# Tuning a minibinder for an aminotransferase, side chain by side chain

The target is a class IV aminotransferase from Calidithermus, or possibly one domain of it: MTRINGEPVGTPLPESLWHGFFVFTTLRLEAGEPLWLPEHLERLRRHARALGIAFPGFGALEREVEHYRRSRAGLLLRLAVAPEGYASSAPKPG

The starting design is a 63-residue minibinder: MEELSLEEYKALLEAVEKAIDKGYDYAAPDPYEGEIYVAFRNEESGEKLRELLKKKIKEKENQ

This is the structural model for those sequences.
Amino acid sequence: MTRINGEPVGTPLPESLWHGFFVFTTLRLEAGEPLWLPEHLERLRRHARALGIAFPGFGALEREVEHYRRSRAGLLLRLAVAPEGYASSAPKPG
Amino acid sequence: MEELSLEEYKALLEAVEKAIDKGYDYAAPDPYEGEIYVAFRNEESGEKLRELLKKKIKEKENQ
């Protein structure tokens, strides 16, 4: 499942059309609990800003994590930040 | 200013150069426990990232 700029997508067009480089992180959700979330977001922010990529803010990314947290399934969640926007994706549970 | 340290920039540059040489489309610095990855769509964007990192390193070395 993939979401771009806070919206679910039927196809991965926006991310697949990103033209440059972008930063991403993968975090674990254990029983709906995002492990090391503050550390992941701070490092994502640091790297995005260091590479001249606009950071969408902690709130935006926390809302993405909250969306996946409600499933409470064990997941690896990918958060990506690019000049064109931000994305979240997780493999299909079980 | 909230920039990476000189060491972090150098580690990322090394990882990006290795990824470009091996034909990978992502790189991760490894002297740090962080799991931040940088992805690039093609050889051209990887080269652009490499040049940006070299510029950042030169700027930090001149401070």
């Amino acid at each position: 499942m993939t979401r771009i700029n806070g919206e679910p997508v039927g196809t991965p067009l926006p991310e697949s059309l990103w033209h440059g480089f972008f930063v991403f992180t993968t975090l674990r959700l254990e029983a709906g609990e995002p492990l090391w979330l503050p550390e992941h977001l701070e490092r994502l922010r640091r790297h995005a800003r260091a590479l001249g990529i606009a950071f969408p803010g902690f709130g935006a990314l926390e809302r993405e994590v909250e969306h996946y947290r409600r499933s409470r399934a064990g997941l690896l969640l990918r958060l990506a930040v690019a000049p064109e926007g931000y994305a979240s994706s997780a493999p299909k549970p079980g | 200013m909230e920039e990476l340290s000189l060491e972090e920039y150098k580690a990322l540059l090394e990882a990006v150069e290795k990824a470009i040489d091996k034909g990978y489309d992502y790189a991760a610095p490894d002297p740090y426990e962080g799991e931040i990855y940088v992805a690039f769509r093609n050889e051209e964007s990887g080269e652009k990232l490499r040049e940006l990192l070299k510029k950042k390193i030169k700027e930090k070395e001149n401070q």

The site has two main parts. One is a target strand, F22 to T26, preceded by a loop from W18 to F21. The binder lays a strand alongside it, with binder Y37 and A39 making backbone hydrogen bonds to target F24 and F22. The other is a helical stretch of the target, R43 to L51, where arginines mix with H47 and nonpolar residues.

A structure prediction model, not a laboratory experiment, supplies every structure and every effect on binding described here. Each trial mutates the best binder so far, called the reference, and is compared with it. Mutations carry forward only when predicted binding improves.

## Trial 1: V38L and K56D

Binder V38, on the pairing strand, rests against target L51, while binder K56 in the second helix grazes target A50. What do a longer side chain and a reversed charge do?

Result: Predicted binding is reduced. Binder L38 meets target V23 instead of L51, and binder D56 still grazes target A50. Binder E3 gains a backbone hydrogen bond to target R46. Either the shifted packing or the new charge could be responsible.

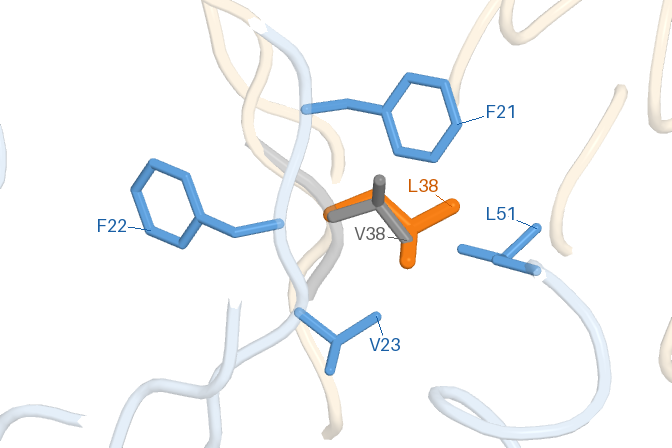
V38L with target F21, F22, V23 and L51, showing the old side chain in gray, the new one in orange and target residues in blue. Dashes in these pictures mark polar contacts in a single prediction; some don't hold up in repeat predictions, and the text doesn't count them.

## Trial 2: A39F

Binder A39 sits on the pairing strand against target F22 and F24. How does an aromatic ring fare beside these phenylalanines?

Result: The mutant is predicted to bind worse. Binder F39 keeps the same neighbors and the backbone hydrogen bond, so the contacts do not explain the loss.

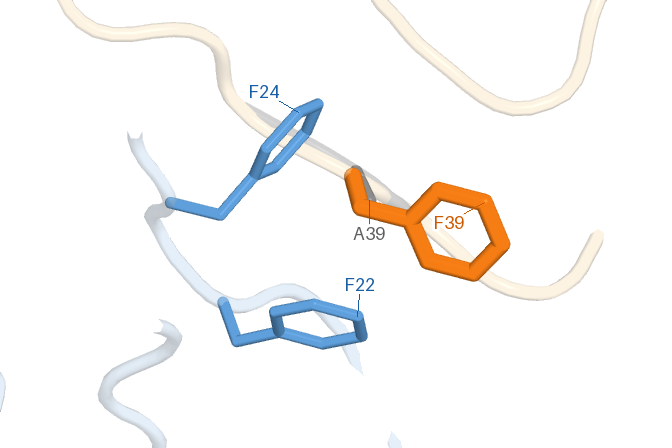
A39F beside target F22 and F24.

## Trial 3: L52R

In the binder's second helix, L52 lies against target F21 and L51. What happens when it becomes arginine?

Result: Predicted binding is sharply reduced, and the model cannot place the binder reliably. A likely reason is the cost of taking a charged group out of water and setting it against nonpolar side chains.

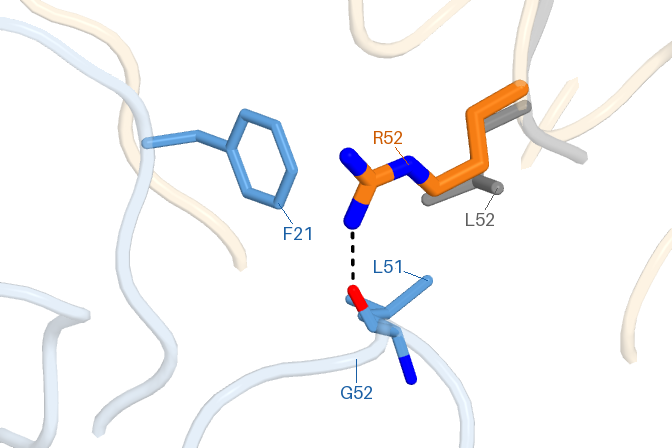
L52R with target F21, L51 and G52.

## Trial 4: L49W

Binder L49, a helical turn earlier, also touches target F21 and L51. What does tryptophan do here?

Result: The mutation is predicted to be harmful. No dependable bound arrangement emerges, so there are no new contacts to read. Tryptophan is largely nonpolar, which suggests the trouble is its bulk or shape.

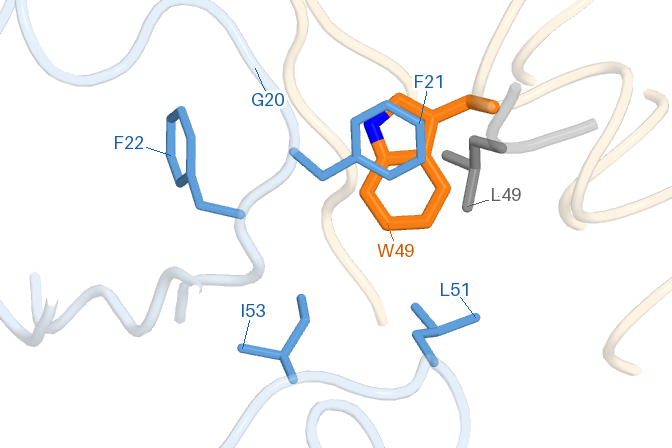
L49W with target G20, F21, F22, L51 and I53.

## Trial 5: L49I and L52I

Isoleucine matches leucine in size but branches closer to the backbone. What if both of these binder leucines facing target F21 and L51 make that swap?

Result: The pair is predicted to be harmful. Binder I49 keeps its partners, and binder S45 gains a hydrogen bond to the target G20 backbone. Binder I52, however, loses target F21 and only brushes L51. That hints at a poorer fit at position 52, though neither mutation is isolated.

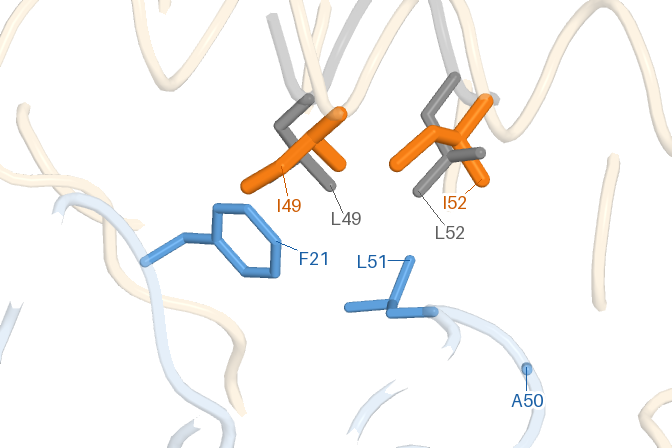
L49I and L52I with target F21, A50 and L51.

## Trial 6: A39L

How does leucine, more flexible than an aromatic residue, compare with binder A39 against target F22 and F24?

Result: Predicted binding is reduced, again with the same contacts and backbone hydrogen bond. Since phenylalanine and leucine both lose to alanine, room may be limited here.

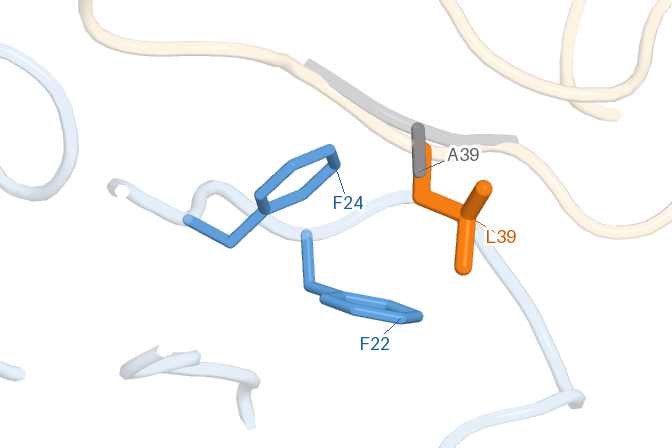
A39L beside target F22 and F24.

## Trial 7: E2D

Binder E2, in the N-terminal loop, forms a salt bridge with target R45. What comes of shortening it while keeping its charge?

Result: Predicted binding is improved, and E2D joins the reference. Binder D2 has no persistent target contact in this structure. An acid is a plausible neighbor for the target's arginine-rich helix, but the contacts do not show why the shorter one wins.

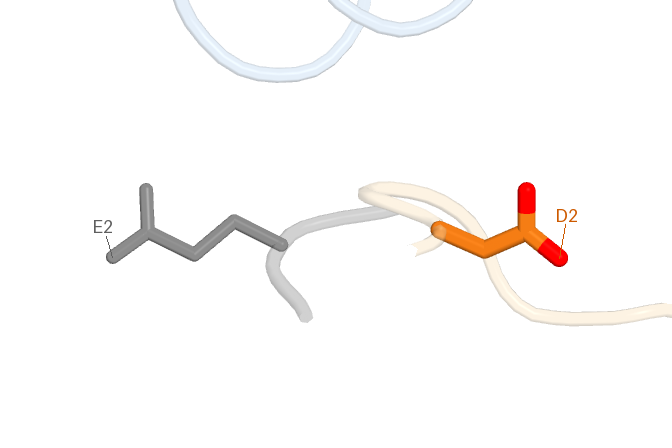
E2D, with the old binder laid onto the new pose and no target residue close enough to draw.

## Trial 8: P29I

Binder P29 sits in a loop and makes no lasting contact with the target. What does replacing its rigid ring with isoleucine do?

Result: This design is predicted to bind worse. Binder I29 finds no steady partner either. Binder V38 gains target F21, but binder L4 loses target R46 and H47, and binder Y9 loses its packing against target A50. The altered loop may change how the whole binder sits.

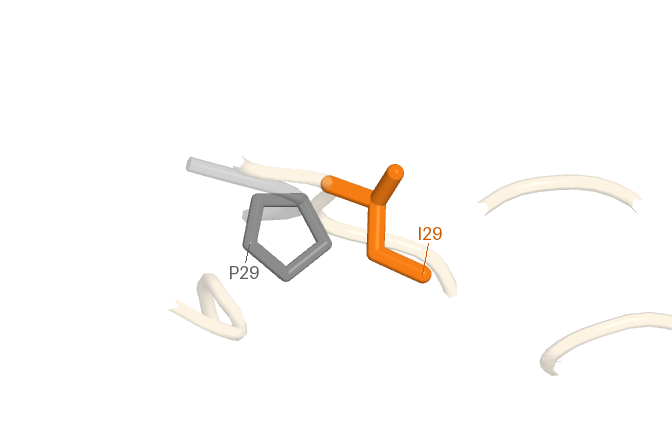
P29I, with no target residue close enough to draw.

## Trial 9: E3Q and L52V

Binder E3, in the N-terminal loop, skims target R46, and binder L52 contacts target F21 and L51. What follows from neutralizing one and shortening the other?

Result: Predicted binding is greatly reduced. Binder V52 keeps target F21 but loses L51, while binder Q3 skims target R46 and A50. Binder D2 and Y9 gain hydrogen bonds to the target A50 backbone, yet binder L4 leaves target R46 and H47, and binder E35 loses its backbone bond to target T25. Valine may be too short, though the lost charge could also matter.

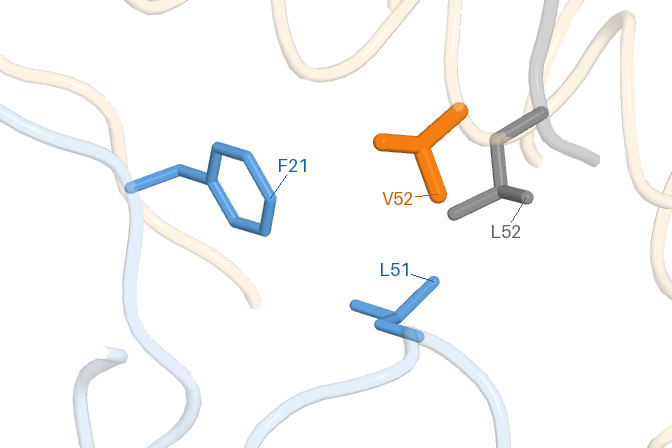
L52V with target F21 and L51.

## Trial 10: Y26A

Y26, on the binder's first strand, has no stable target contact. What happens when it is trimmed to alanine?

Result: Removing the ring is predicted to be harmful. Binder A26 also lacks a target partner, binder E35 loses its bond to target T25, and binder V38 leaves target L51. The tyrosine may brace the segment that meets the target.

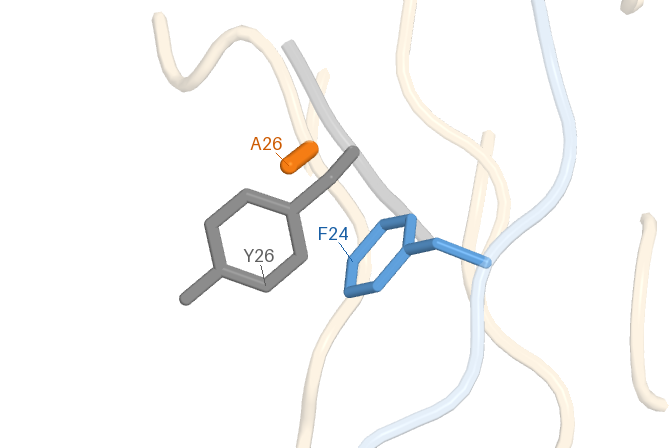
Y26A with target F24.

## Trial 11: I36Y and L52W

Binder I36, just before the pairing strand, nestles against target R43, L44 and H47. Binder L52 meets target F21 and L51. How do large aromatics fare at both positions?

Result: The design is predicted to bind far worse, and its placement on the target becomes uncertain. Crowding at either position, or both, is a reasonable guess.

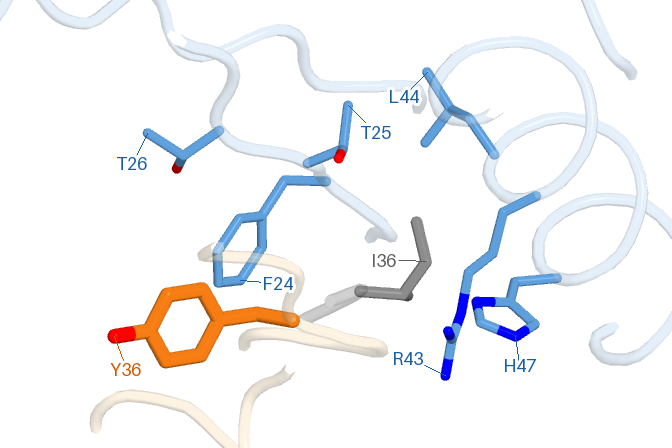
I36Y with target F24, T25, T26, R43, L44 and H47.

## Trial 12: L53Q

Binder L53, in the second helix, makes only glancing contact with target L51. What does polar glutamine do in its place?

Result: Predicted binding is strongly reduced, and the model settles on no trustworthy complex. So light a contact hardly explains this. The leucine may help hold its helix against the rest of the binder.

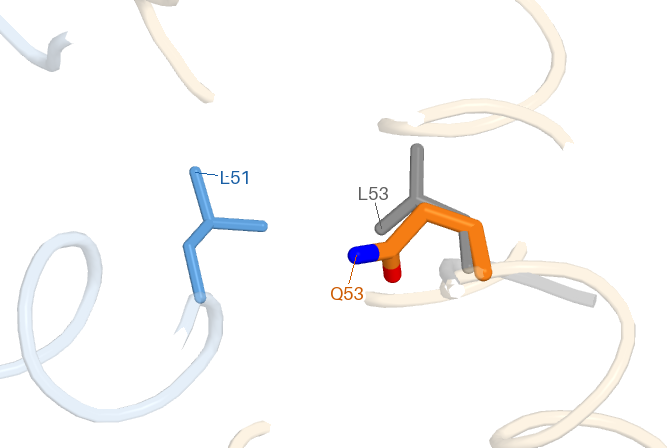
L53Q with target L51.

## Trial 13: E33K and L49I

Binder loop residue E33 has no regular target partner, while binder L49 touches target F21 and L51. What is the effect of pairing a charge reversal with a change in branching?

Result: Together they are predicted to be very harmful. Binder K33 brushes target R43, and binder I49 keeps only target F21. Binder L52 loses target F21, and binder E35 loses its bond to target T25. Charge repulsion and disturbed helix packing could both contribute.

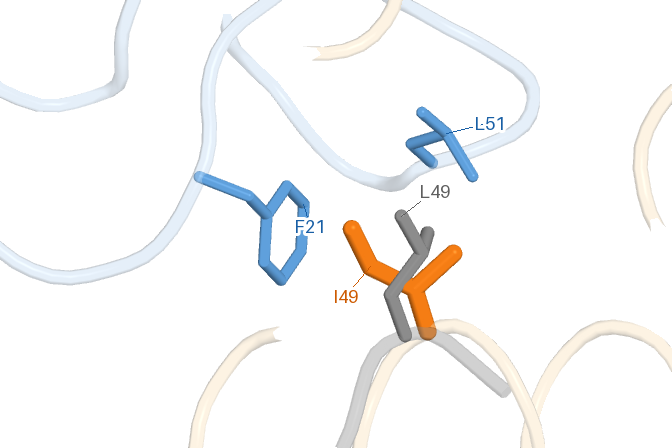
L49I with target F21 and L51.

## Trial 14: I36M and A39S

Binder I36 contacts target R43, L44 and H47, and binder A39 contacts target F22 and F24. How do unbranched methionine and small, polar serine compare?

Result: This variant is predicted to bind much worse. Binder M36 retains only target H47, while binder S39 keeps alanine's contacts. The cost may come from thinner packing against the target helix, a hydroxyl beside nonpolar rings, or both.

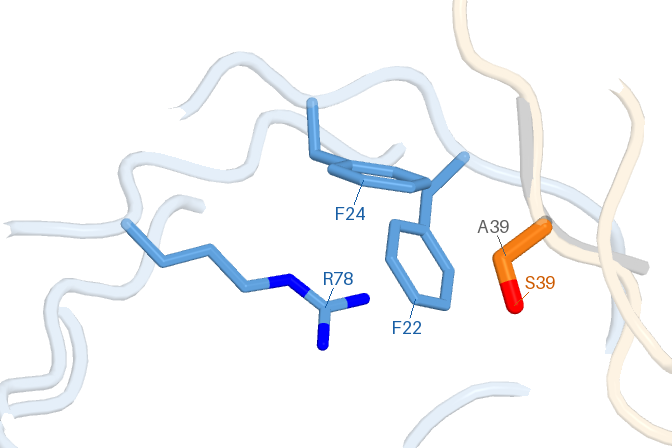
A39S with target F22, F24 and R78.

## Trial 15: E33L

What if binder E33, without a steady target contact in the reference, becomes nonpolar leucine?

Result: Predicted binding is reduced, though binder L33 makes no lasting contact either. Both designs that remove this acid fare worse, which would fit a longer-range attraction to target R43.

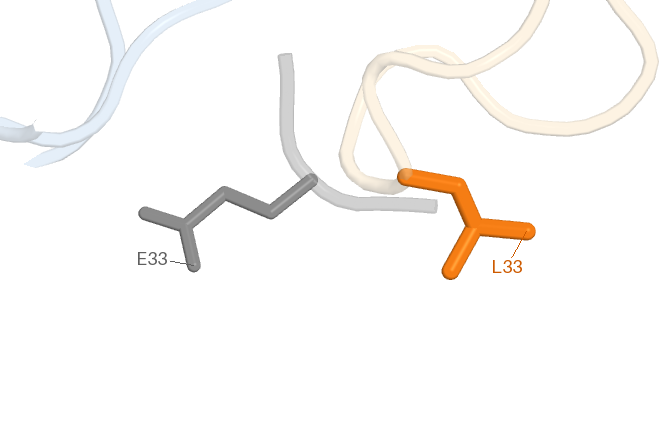
E33L, with the old binder laid onto the new pose and no target residue near enough to show.

## Trial 16: P29I and R41P

Binder P29 has no persistent target contact, and binder R41, in the loop after the pairing strand, leans on target W18 and H19. What happens when one loop loses a proline and another gains one?

Result: The combination is predicted to bind better, and both mutations enter the reference. Binder I29 now reaches target H47, and binder P41 rests on target F22, although binder V38 loses target L51. P29I alone is harmful in trial 8, so adding R41P makes the difference, perhaps by stiffening the end of the strand. R41P by itself is untested.

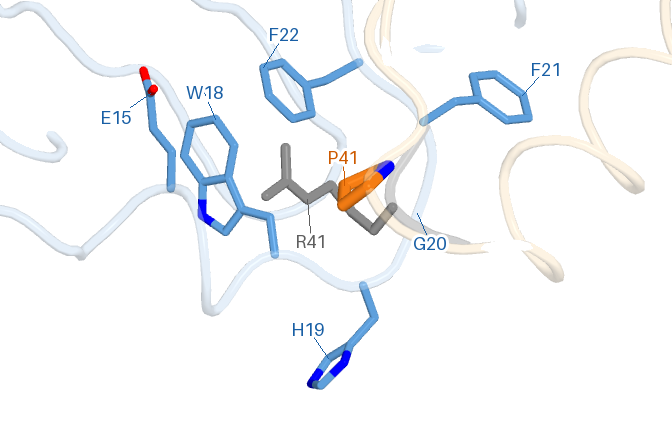
R41P with target E15, W18, H19, G20, F21 and F22.

## Trial 17: Y9F

In the reference, Y9 of the binder's first helix touches target A50 and hydrogen-bonds to its backbone. What does removing the hydroxyl do?

Result: Predicted binding is essentially unchanged, and the reference keeps tyrosine. Binder F9 still lies against target A50, suggesting that the hydrogen bond adds little.

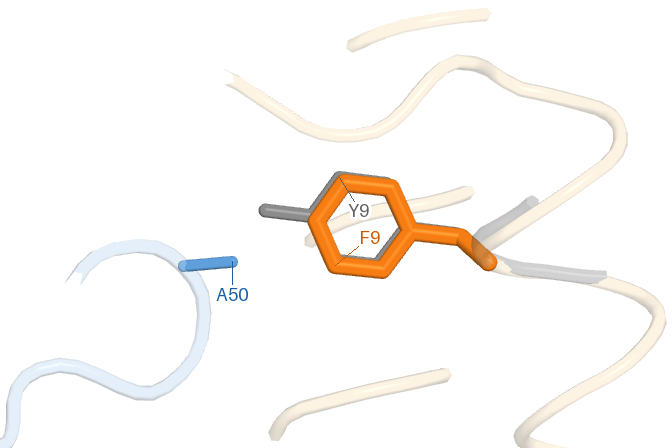
Y9F with target A50.

## Trial 18: I36T and E47K

Binder I36 now contacts target L44 and H47, while binder E47 in the second helix has no steady target partner. What do a smaller, polar residue and a charge reversal bring?

Result: Predicted binding is improved, and both mutations are kept. Binder T36 preserves the packing and adds a hydrogen bond to target H47, while binder K47 remains without a target partner. Binder D2 gains a backbone bond to target A50, and binder V38 gains target F21 and L51. Binder L4 and Y9 lose packing against target H47 and A50, respectively. Threonine, branched like isoleucine but carrying a hydroxyl, is a plausible cause, though its effect cannot be separated from that of E47K.

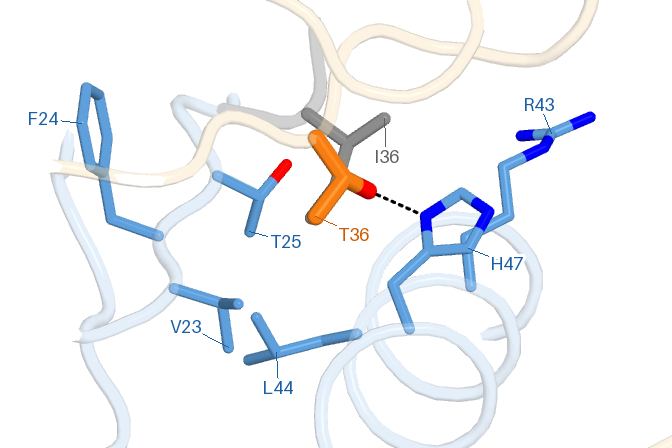
I36T with target V23, F24, T25, R43, L44 and H47.

## What this target wants from a binder

The best design comes from trial 18 and carries E2D, P29I, I36T, R41P and E47K. It is predicted to bind far better than the start, with a confidently modelled interface.

Its sequence is: MDELSLEEYKALLEAVEKAIDKGYDYAAIDPYEGETYVAFPNEESGKKLRELLKKKIKEKENQ

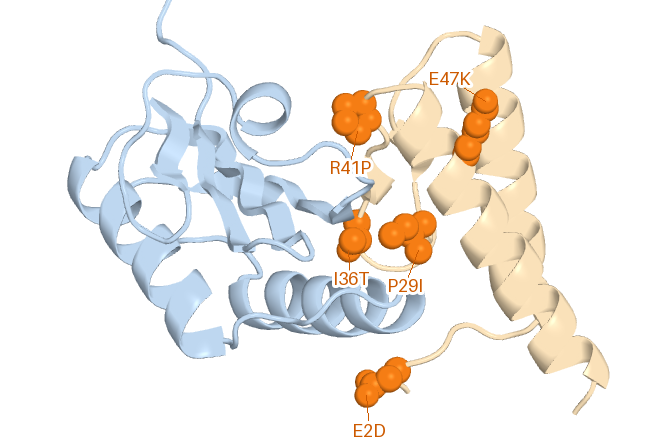
The final complex, with the target in pale blue, the binder in pale orange and side chains that differ from the start as orange spheres.

The predictions favor a binder strand whose Y37 and A39 pair with the backbone of target F24 and F22, with alanine preferred over larger residues at 39. Target F21 and L51 call for nonpolar cover, supplied by binder V38 and the leucines at 49 and 52.

Around target H47, the favored design places isoleucine at binder position 29 and a small hydrogen-bonding threonine at 36, while proline at 41 meets target F22. Each of these arrives as part of a paired change. Acids suit the target's arginines: in the final model, binder D2 forms salt bridges with target R45 and R49, binder E8 with target R46, and binder E33 with target R43. Binder position 9 accepts tyrosine or phenylalanine.

On the binder, the predictions argue against bulk at 39 or 49, arginine at 52 and losing the acid at 33. Every design that replaces L49 or L52 fares worse, though most carry a second mutation. Keeping binder Y26 and L53 is also favored, a reminder that residues with little direct contact may still support the interface.